Q: How does this 69-residue minibinder sit on its target, Hypoxic response protein 1 from Planctomycetia?

Target sequence: MKKNESVTKIMSANPVSIGQNEPVSAARKLLDEKGIHHLPITDGDQLVGILTSNDFLRVSFGEFGNQDARSLDAILDHTYKLADLMNADPVSIGSHDTVRDAATILANHNFHSVPVVDGARLVGIVTSSDLIQYLLDQY

Starting design: GDDDDDDDKELIELLYKIAKNIEDELDDYDILMEKNGDADPEMVKKIREDYEEMDKLYKIVKKIIKEAE

Co-folded model of the target and the binder:
């Protein structure tokens, strides 16, 4: 593994994100329609949280498992704000950090993505899939 | 080559940990599917699709580990 390479070599730059004041159902639709599993939550350009498809599935089944999808969106929007569901203090790395830094974080935590920031500004996201695809492309 | 043993060992250790985290998530998906088999079919389909994507990733990680050793 080229562990001293910049994390920017493997990250998804300018990732799809959503503002913290948007409805919960808008986040669910983005995850579904864009085919993504990790959605950064922002205040302007600033990273304030991250939400995953799995977070939605757990809430949807754990509390509202007998609801159809249309009813679920209405219930979610009535019940929650994004801040209620998101990880509000996500582990992140800087844009000058390395592939090794990203790999170490992913190895030592229960989550599968790491936002990349420049200061507090969201500039990218690295998933376990991104890292693994990078390693696979080395061979 | 064989002369990069410390770098290879660190890589393998990180990949084993990543594989373990993926395996744990697959177990969580199994639990979610067992508890919600009678739920809305579109929601059940989404869980199954997410499981299948994670399972593919797990198999790739195991392949990389085997080839790196």
């Amino acid at each position: 593994m080229k562990k001293n390479e910049s994390v920017t070599k493997i990250m998804s730059a300018n990732p799809v994100s959503i503002g913290q004041n948007e409805p919960v159902s808008a986040a669910r639709k983005l995850l579904d329609e864009k085919g993504i599993h990790h959605l950064p939550i922002t205040d302007g350009d600033q990273l304030v949280g991250i939400l995953t498809s799995n977070d939605f599935l757990r809430v949807s089944f754990g509390e509202f498992g007998n609801q159809d999808a249309r009813s679920l969106d209405a219930i979610l929007d009535h019940t929650y704000k994004l801040a209620d569901l998101m990880n509000a203090d996500p582990v992140s790395i800087g844009s000058h950090d390395t592939v090794r830094d990203a790999a170490t974080i992913l190895a030592n935590h229960n989550f599968h993505s790491v936002p990349v920031v420049d200061g507090a500004r969201l500039v990218g996201i690295v998933t376990s899939s991104d890292l693994i695809q990078y390693l696979l492309d080395q061979y | 080559g064989d002369d990069d043993d410390d770098d290879d060992k660190e890589l393998i250790e990180l990949l084993y940990k990543i594989a373990k985290n993926i395996e744990d998530e697959l177990d969580d998906y199994d639990i979610l599917m067992e508890k919600n088999g009678d739920a809305d079919p579109e929601m059940v389909k989404k869980i199954r699709e997410d499981y299948e994507e994670m399972d593919k990733l797990y198999k790739i990680v195991k392949k990389i580990i085997k080839e790196a050793e």

A: All structures and binding outcomes here are computed, not measured. The binder's first helix runs from target K3 and R100 past A107 to H112, and its loop meets target F61. The second helix returns past target H37 to I132 and L136. Each variant is compared with the working design, the best so far.

Q: What does E10Y/I47W do?

A: It is expected to give a weaker binder, so the start stays. Binder Y10 trades salt bridges to target K3 and R100 for contact with R100 and a hydrogen bond to T104. Binder W47 adds target S60 to L57 and F61, perhaps crowding binder M43, which loses target F61.

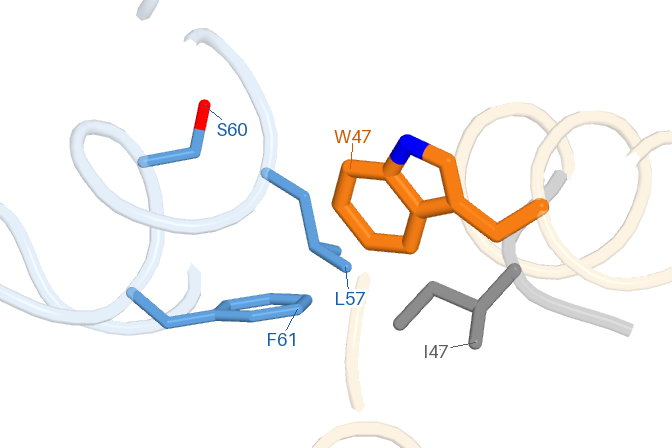
I47W beside target L57, S60 and F61, with the old side chain gray, the new orange and target residues blue. Only one of the repeated predictions is pictured each time, with dashes for its possible hydrogen bonds; the text follows the consensus of the predictions, so the two can differ.

Q: And M54Y/E67R?

A: A stronger binder is expected, and both changes carry forward. On the second helix, Y54 rests against target H112, which methionine only grazed, and R67 reaches target Y139, where glutamate had no steady partner. Either new contact with a ring could help.

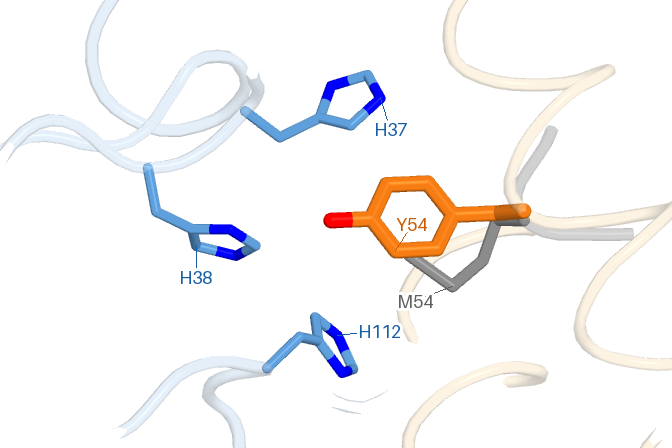
M54Y near target H37, H38 and H112.

Q: What about E10D/A68D?

A: This variant is expected to be a much weaker binder and is dropped. The shorter binder D10 keeps the salt bridge to target R100 but loses K3. Binder D68 replaces nonpolar contact with target Y139 by a hydrogen bond, while binder D8 and I64 lose that tyrosine. Charge may suit position 68 poorly.

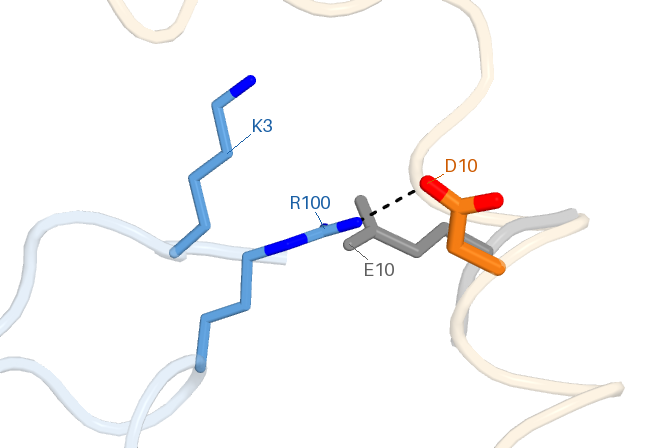
E10D with target K3 and R100.

Q: How does D40F/M43L/E53D fare?

A: A far weaker binder is expected, so it is discarded. In the working design, D40 skims the target, M43 touches target S60, F61 and L72, and binder E53 hydrogen-bonds to target H37. The variant cannot be placed reliably, so contacts offer no explanation.

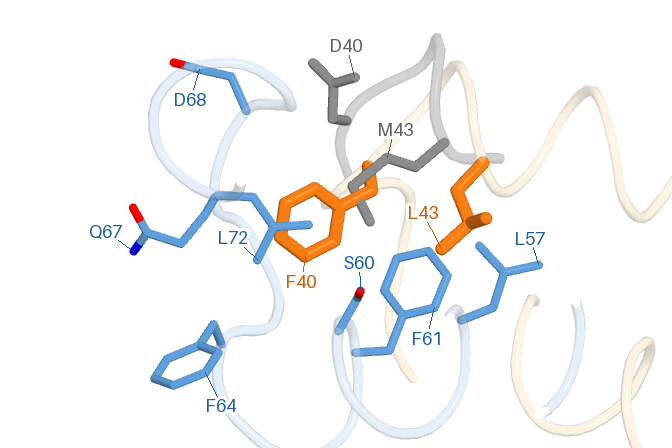
M43L and D40F laid onto the earlier design's pose, near target F61, D68 and L72.

Q: What happens with E25L/D28Y/I64K?

A: It is expected to bind much more weakly and is left behind. Binder L25 cannot make glutamate's hydrogen bonds to target N54 and H112, and binder Y28 loses the salt bridge to target R58. Binder K64 keeps target L136 and Y139 but loses I132 and L135, a hydrophobic patch that probably disfavors charge.

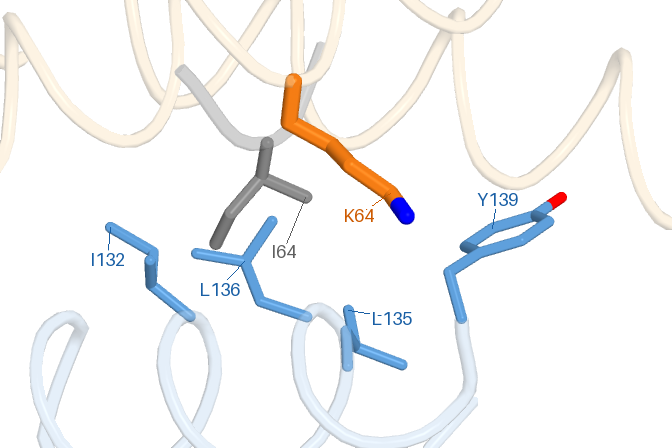
I64K beside target I132, L135, L136 and Y139.

Q: And D7E/M43L?

A: Expected binding is about the same, so neither is kept. Binder E7 still touches target K3 but loses the salt bridges to K3 and R100. Binder L43 holds target F61 and L72 without S60, apparently an adequate substitute for methionine.

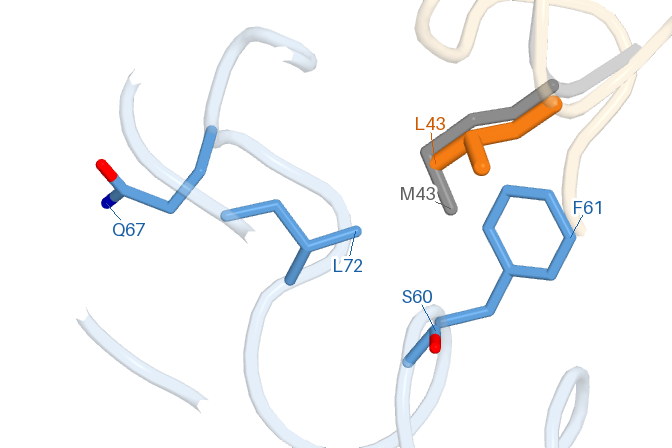
M43L among target S60, F61 and L72.

Q: What comes of D8F/I22Y?

A: The pair is expected to make a much weaker binder and is set aside. Binder F8 exchanges a hydrogen bond to target Y139 for packing against L135 and Y139. Binder Y22 reaches target H112 and S128, where isoleucine made little contact. However, binder L57, I60 and A68 lose contacts, suggesting that the added bulk displaces the second helix.

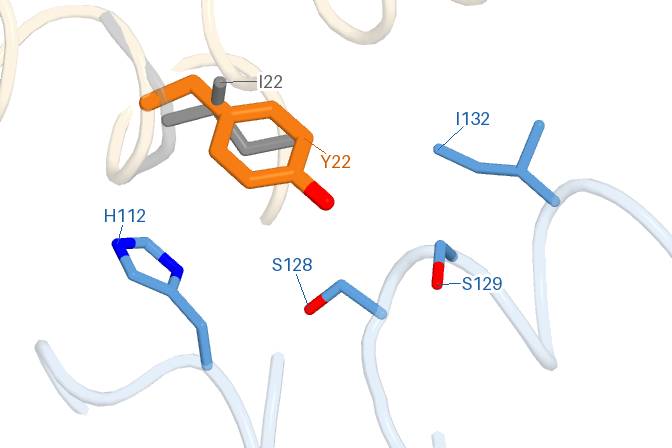
I22Y near target H112, S128 and I132.

Q: How about L32M/E53D/I64L?

A: This is expected to be a stronger binder and becomes the working design. Binder position 32 moves from target R58 to L57 and F61, plausibly better company for a nonpolar side chain. Binder D53 keeps the hydrogen bond to target H37 and adds packing, while binder L64 retains isoleucine's partners. Hydrogen bonds also appear elsewhere, to target N54 and the L31 backbone. No single change can take the credit.

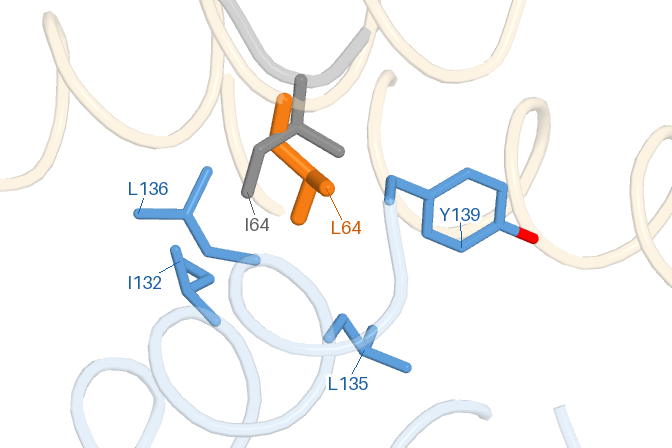
I64L with target I132, L135, L136 and Y139.

Q: What does V61L/A68I give?

A: A stronger binder is expected, and both join the working design. The partners stay the same: target I132 for binder L61, and target Y139 for binder I68. Larger nonpolar side chains may fill the space better, although binder I60 and L64 lose some contact.

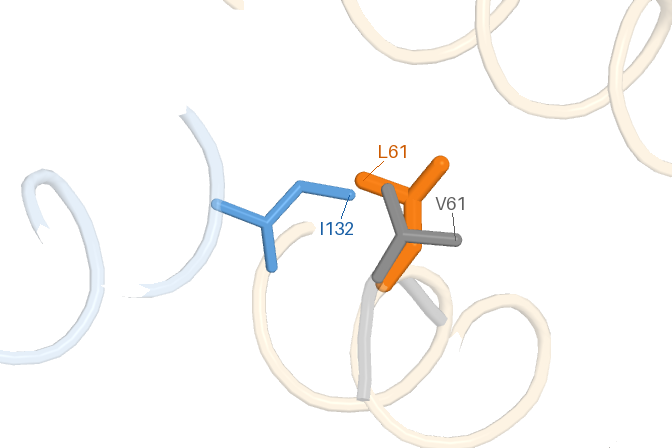
V61L beside target I132.

Q: And D7E/N21H?

A: The variant is expected to bind about equally well and is not adopted. Binder E7 loses the salt bridge to target R100. Binder H21 keeps asparagine's hydrogen bonds to the target backbone at A107 and H109, loses that at L106, and adds packing that may compensate.

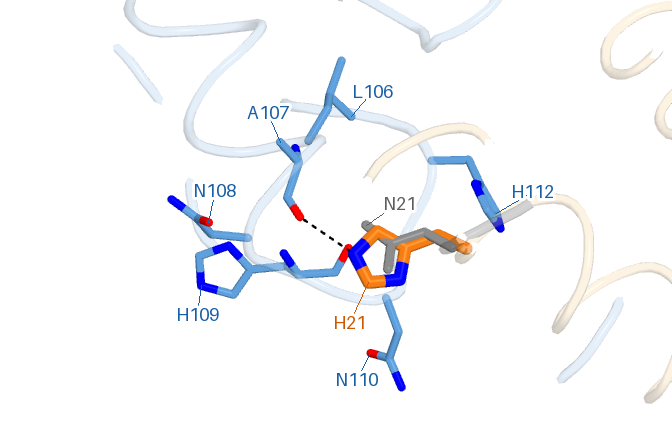
N21H near target L106, A107, H109 and N110.

Q: What about I18A/D50S?

A: Expected binding is far weaker, so both are dropped. Binder A18 keeps target A107 but no longer reaches L106. Binder S50 loses aspartate's hydrogen bonds to target H37 and S53. Shortening side chains on both helices probably loosens the middle of the interface.

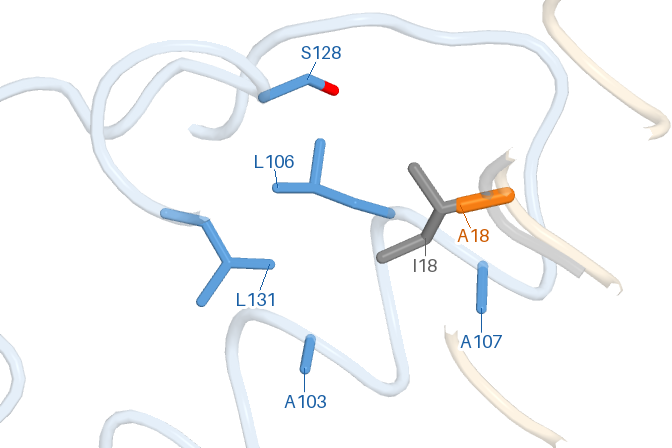
I18A beside target A103, L106 and A107.

Q: How does D8N/E25T/M43L compare?

A: It is expected to be a comparable binder, and the working design stands. Binder N8 preserves the hydrogen bond to target Y139, and binder T25 preserves that to target H112 while losing N54. Binder L43 again covers target F61 and L72, so much of the original chemistry survives.

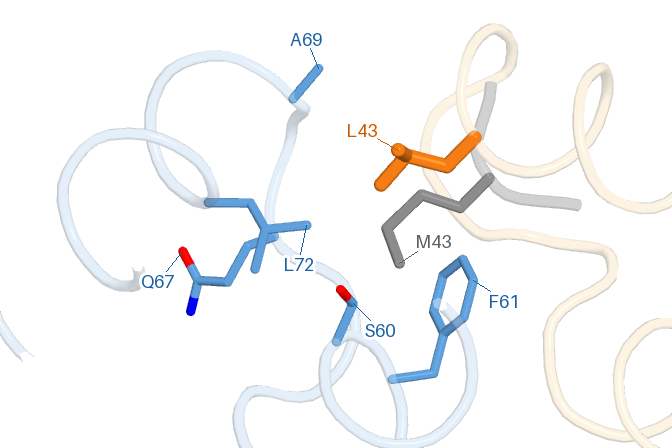
M43L with target F61, A69 and L72.

Q: And E10L/L11S?

A: A weaker binder is expected, and neither carries forward. Binder L10 gives up the salt bridge to target R100 and lies against R100, A103 and L135. Binder S11 has no lasting contact, whereas leucine touched target K3, L135 and Y139. Losing that nonpolar cover may be the cost.

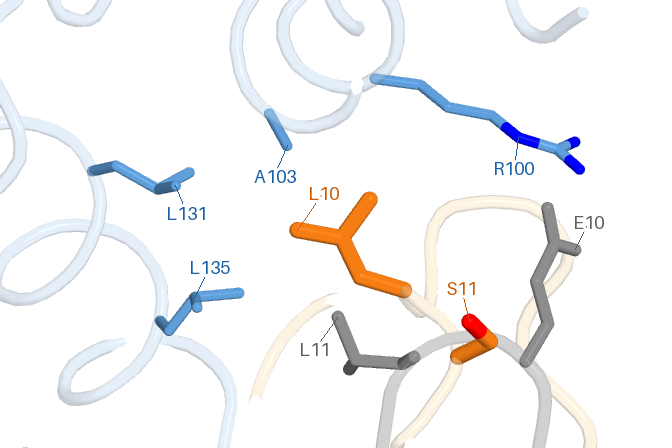
E10L and L11S near target R100, A103 and L135, with the old binder laid onto the new pose.

Q: What happens with M43V/V44W?

A: Little difference in binding is expected, so they are not kept. Binder V43 retains target F61 but loses S60 and L72, which suggests those contacts are dispensable. Binder W44 finds no steady partner, and valine there only brushed target F61.

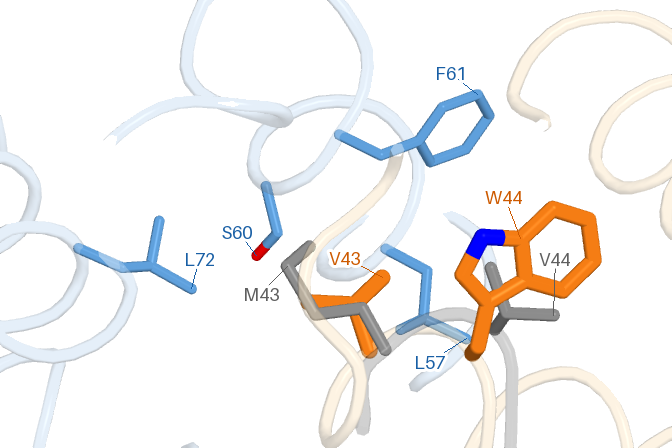
M43V and V44W near target S60, F61 and L72.

Q: How about I22L/D28S?

A: Neither a stronger nor a weaker binder is expected, and the working design stays. Both original residues hardly reach the target. Binder L22 now meets target H112 and binder S28 hydrogen-bonds to target N54, but binder L64 loses target I132, possibly offsetting the gains.

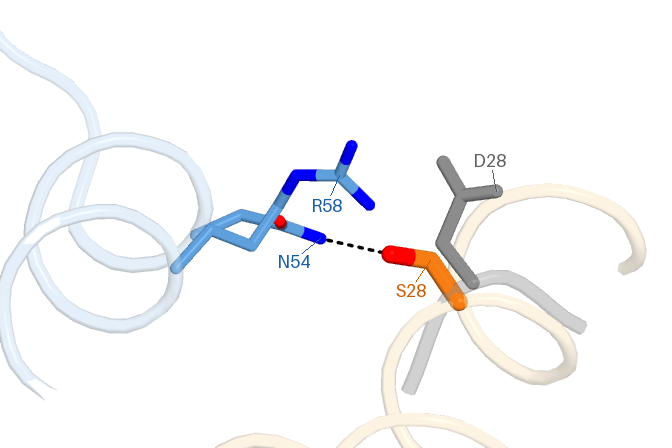
D28S with target N54 and R58.

Q: What does D7S/E10G/L14E do?

A: It leaves expected binding roughly unchanged and is not adopted. Binder positions 7 and 10 lose their salt bridges to target R100. Binder E14 forms its own, trading leucine's contact with target A103 for a hydrogen bond to T104. The acidic partner for that arginine seems able to move along the helix.

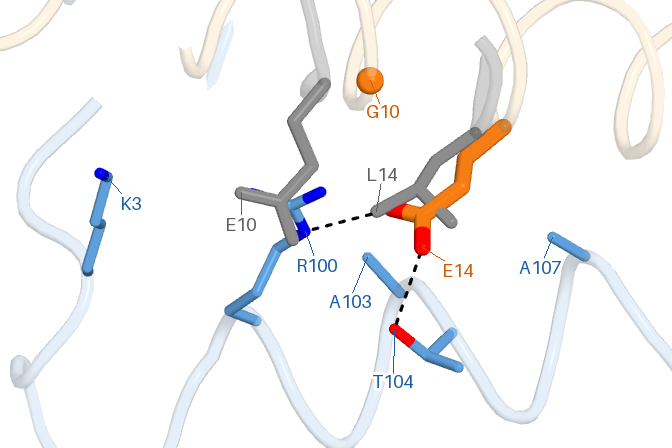
L14E and E10G near target R100, T104 and A107.

Q: And E25T/A39G?

A: A binder of similar strength is expected, so neither is retained. Binder T25 again holds target H112 without N54. In the loop, G39 lacks the methyl group that rested on target F61, apparently at little cost.

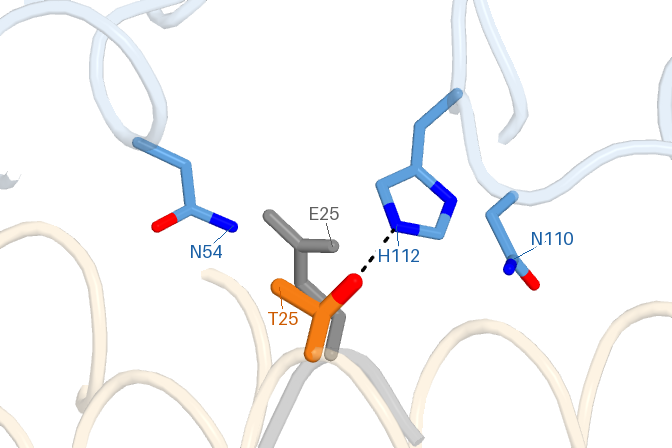
E25T beside target N54, N110 and H112.

Q: What about D8A/I68V?

A: This variant is expected to bind about as strongly and is not kept. Binder A8 loses the hydrogen bond to target Y139, but binder V68 still touches that ring and binder L64 regains it. Nonpolar contact may be enough there.

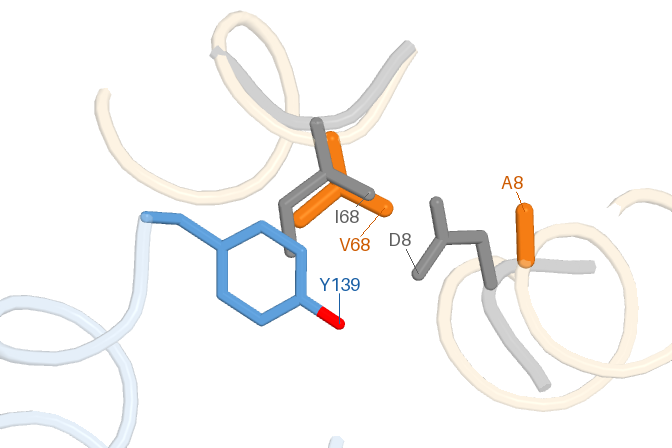
I68V and D8A around target Y139.

Q: Which design comes out best overall?

A: The one carrying L32M/E53D/M54Y/V61L/I64L/E67R/A68I, which is expected to be a much stronger binder than the start.

Final design: GDDDDDDDKELIELLYKIAKNIEDELDDYDIMMEKNGDADPEMVKKIREDYEDYDKLYKILKKLIKRIE

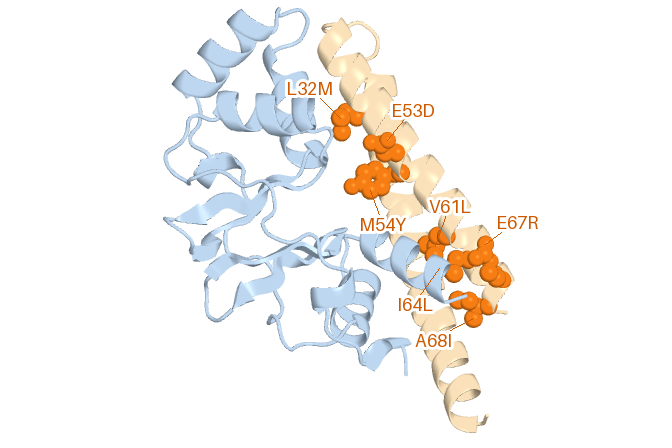
The whole final complex, with the target pale blue, the binder pale orange and side chains that differ from the start as orange spheres.

Q: What does this target want from a binder?

A: The predictions favor aliphatic side chains at binder positions 11, 61, 64 and 68, covering target I132, L135, L136 and Y139, with binder R67 alongside. They also favor binder I18 against target L106 and A107, and moderately sized nonpolar residues at binder 32, 43 and 47 around target L57 and F61.

The polar middle appears to suit binder D50 and D53 at target H37, binder Y54 against target H37 and H112, and hydrogen-bonding side chains at binder 21 and 25. An acidic residue near target R100 fits too, with some freedom in its position.

Because changes come in groups, individual roles remain inferences. With that limit, the predictions argue against charge at binder 64 or 68, small replacements at 11, 18 or 50, and bulky aromatics at 8, 22 or 47, even where they add contacts of their own.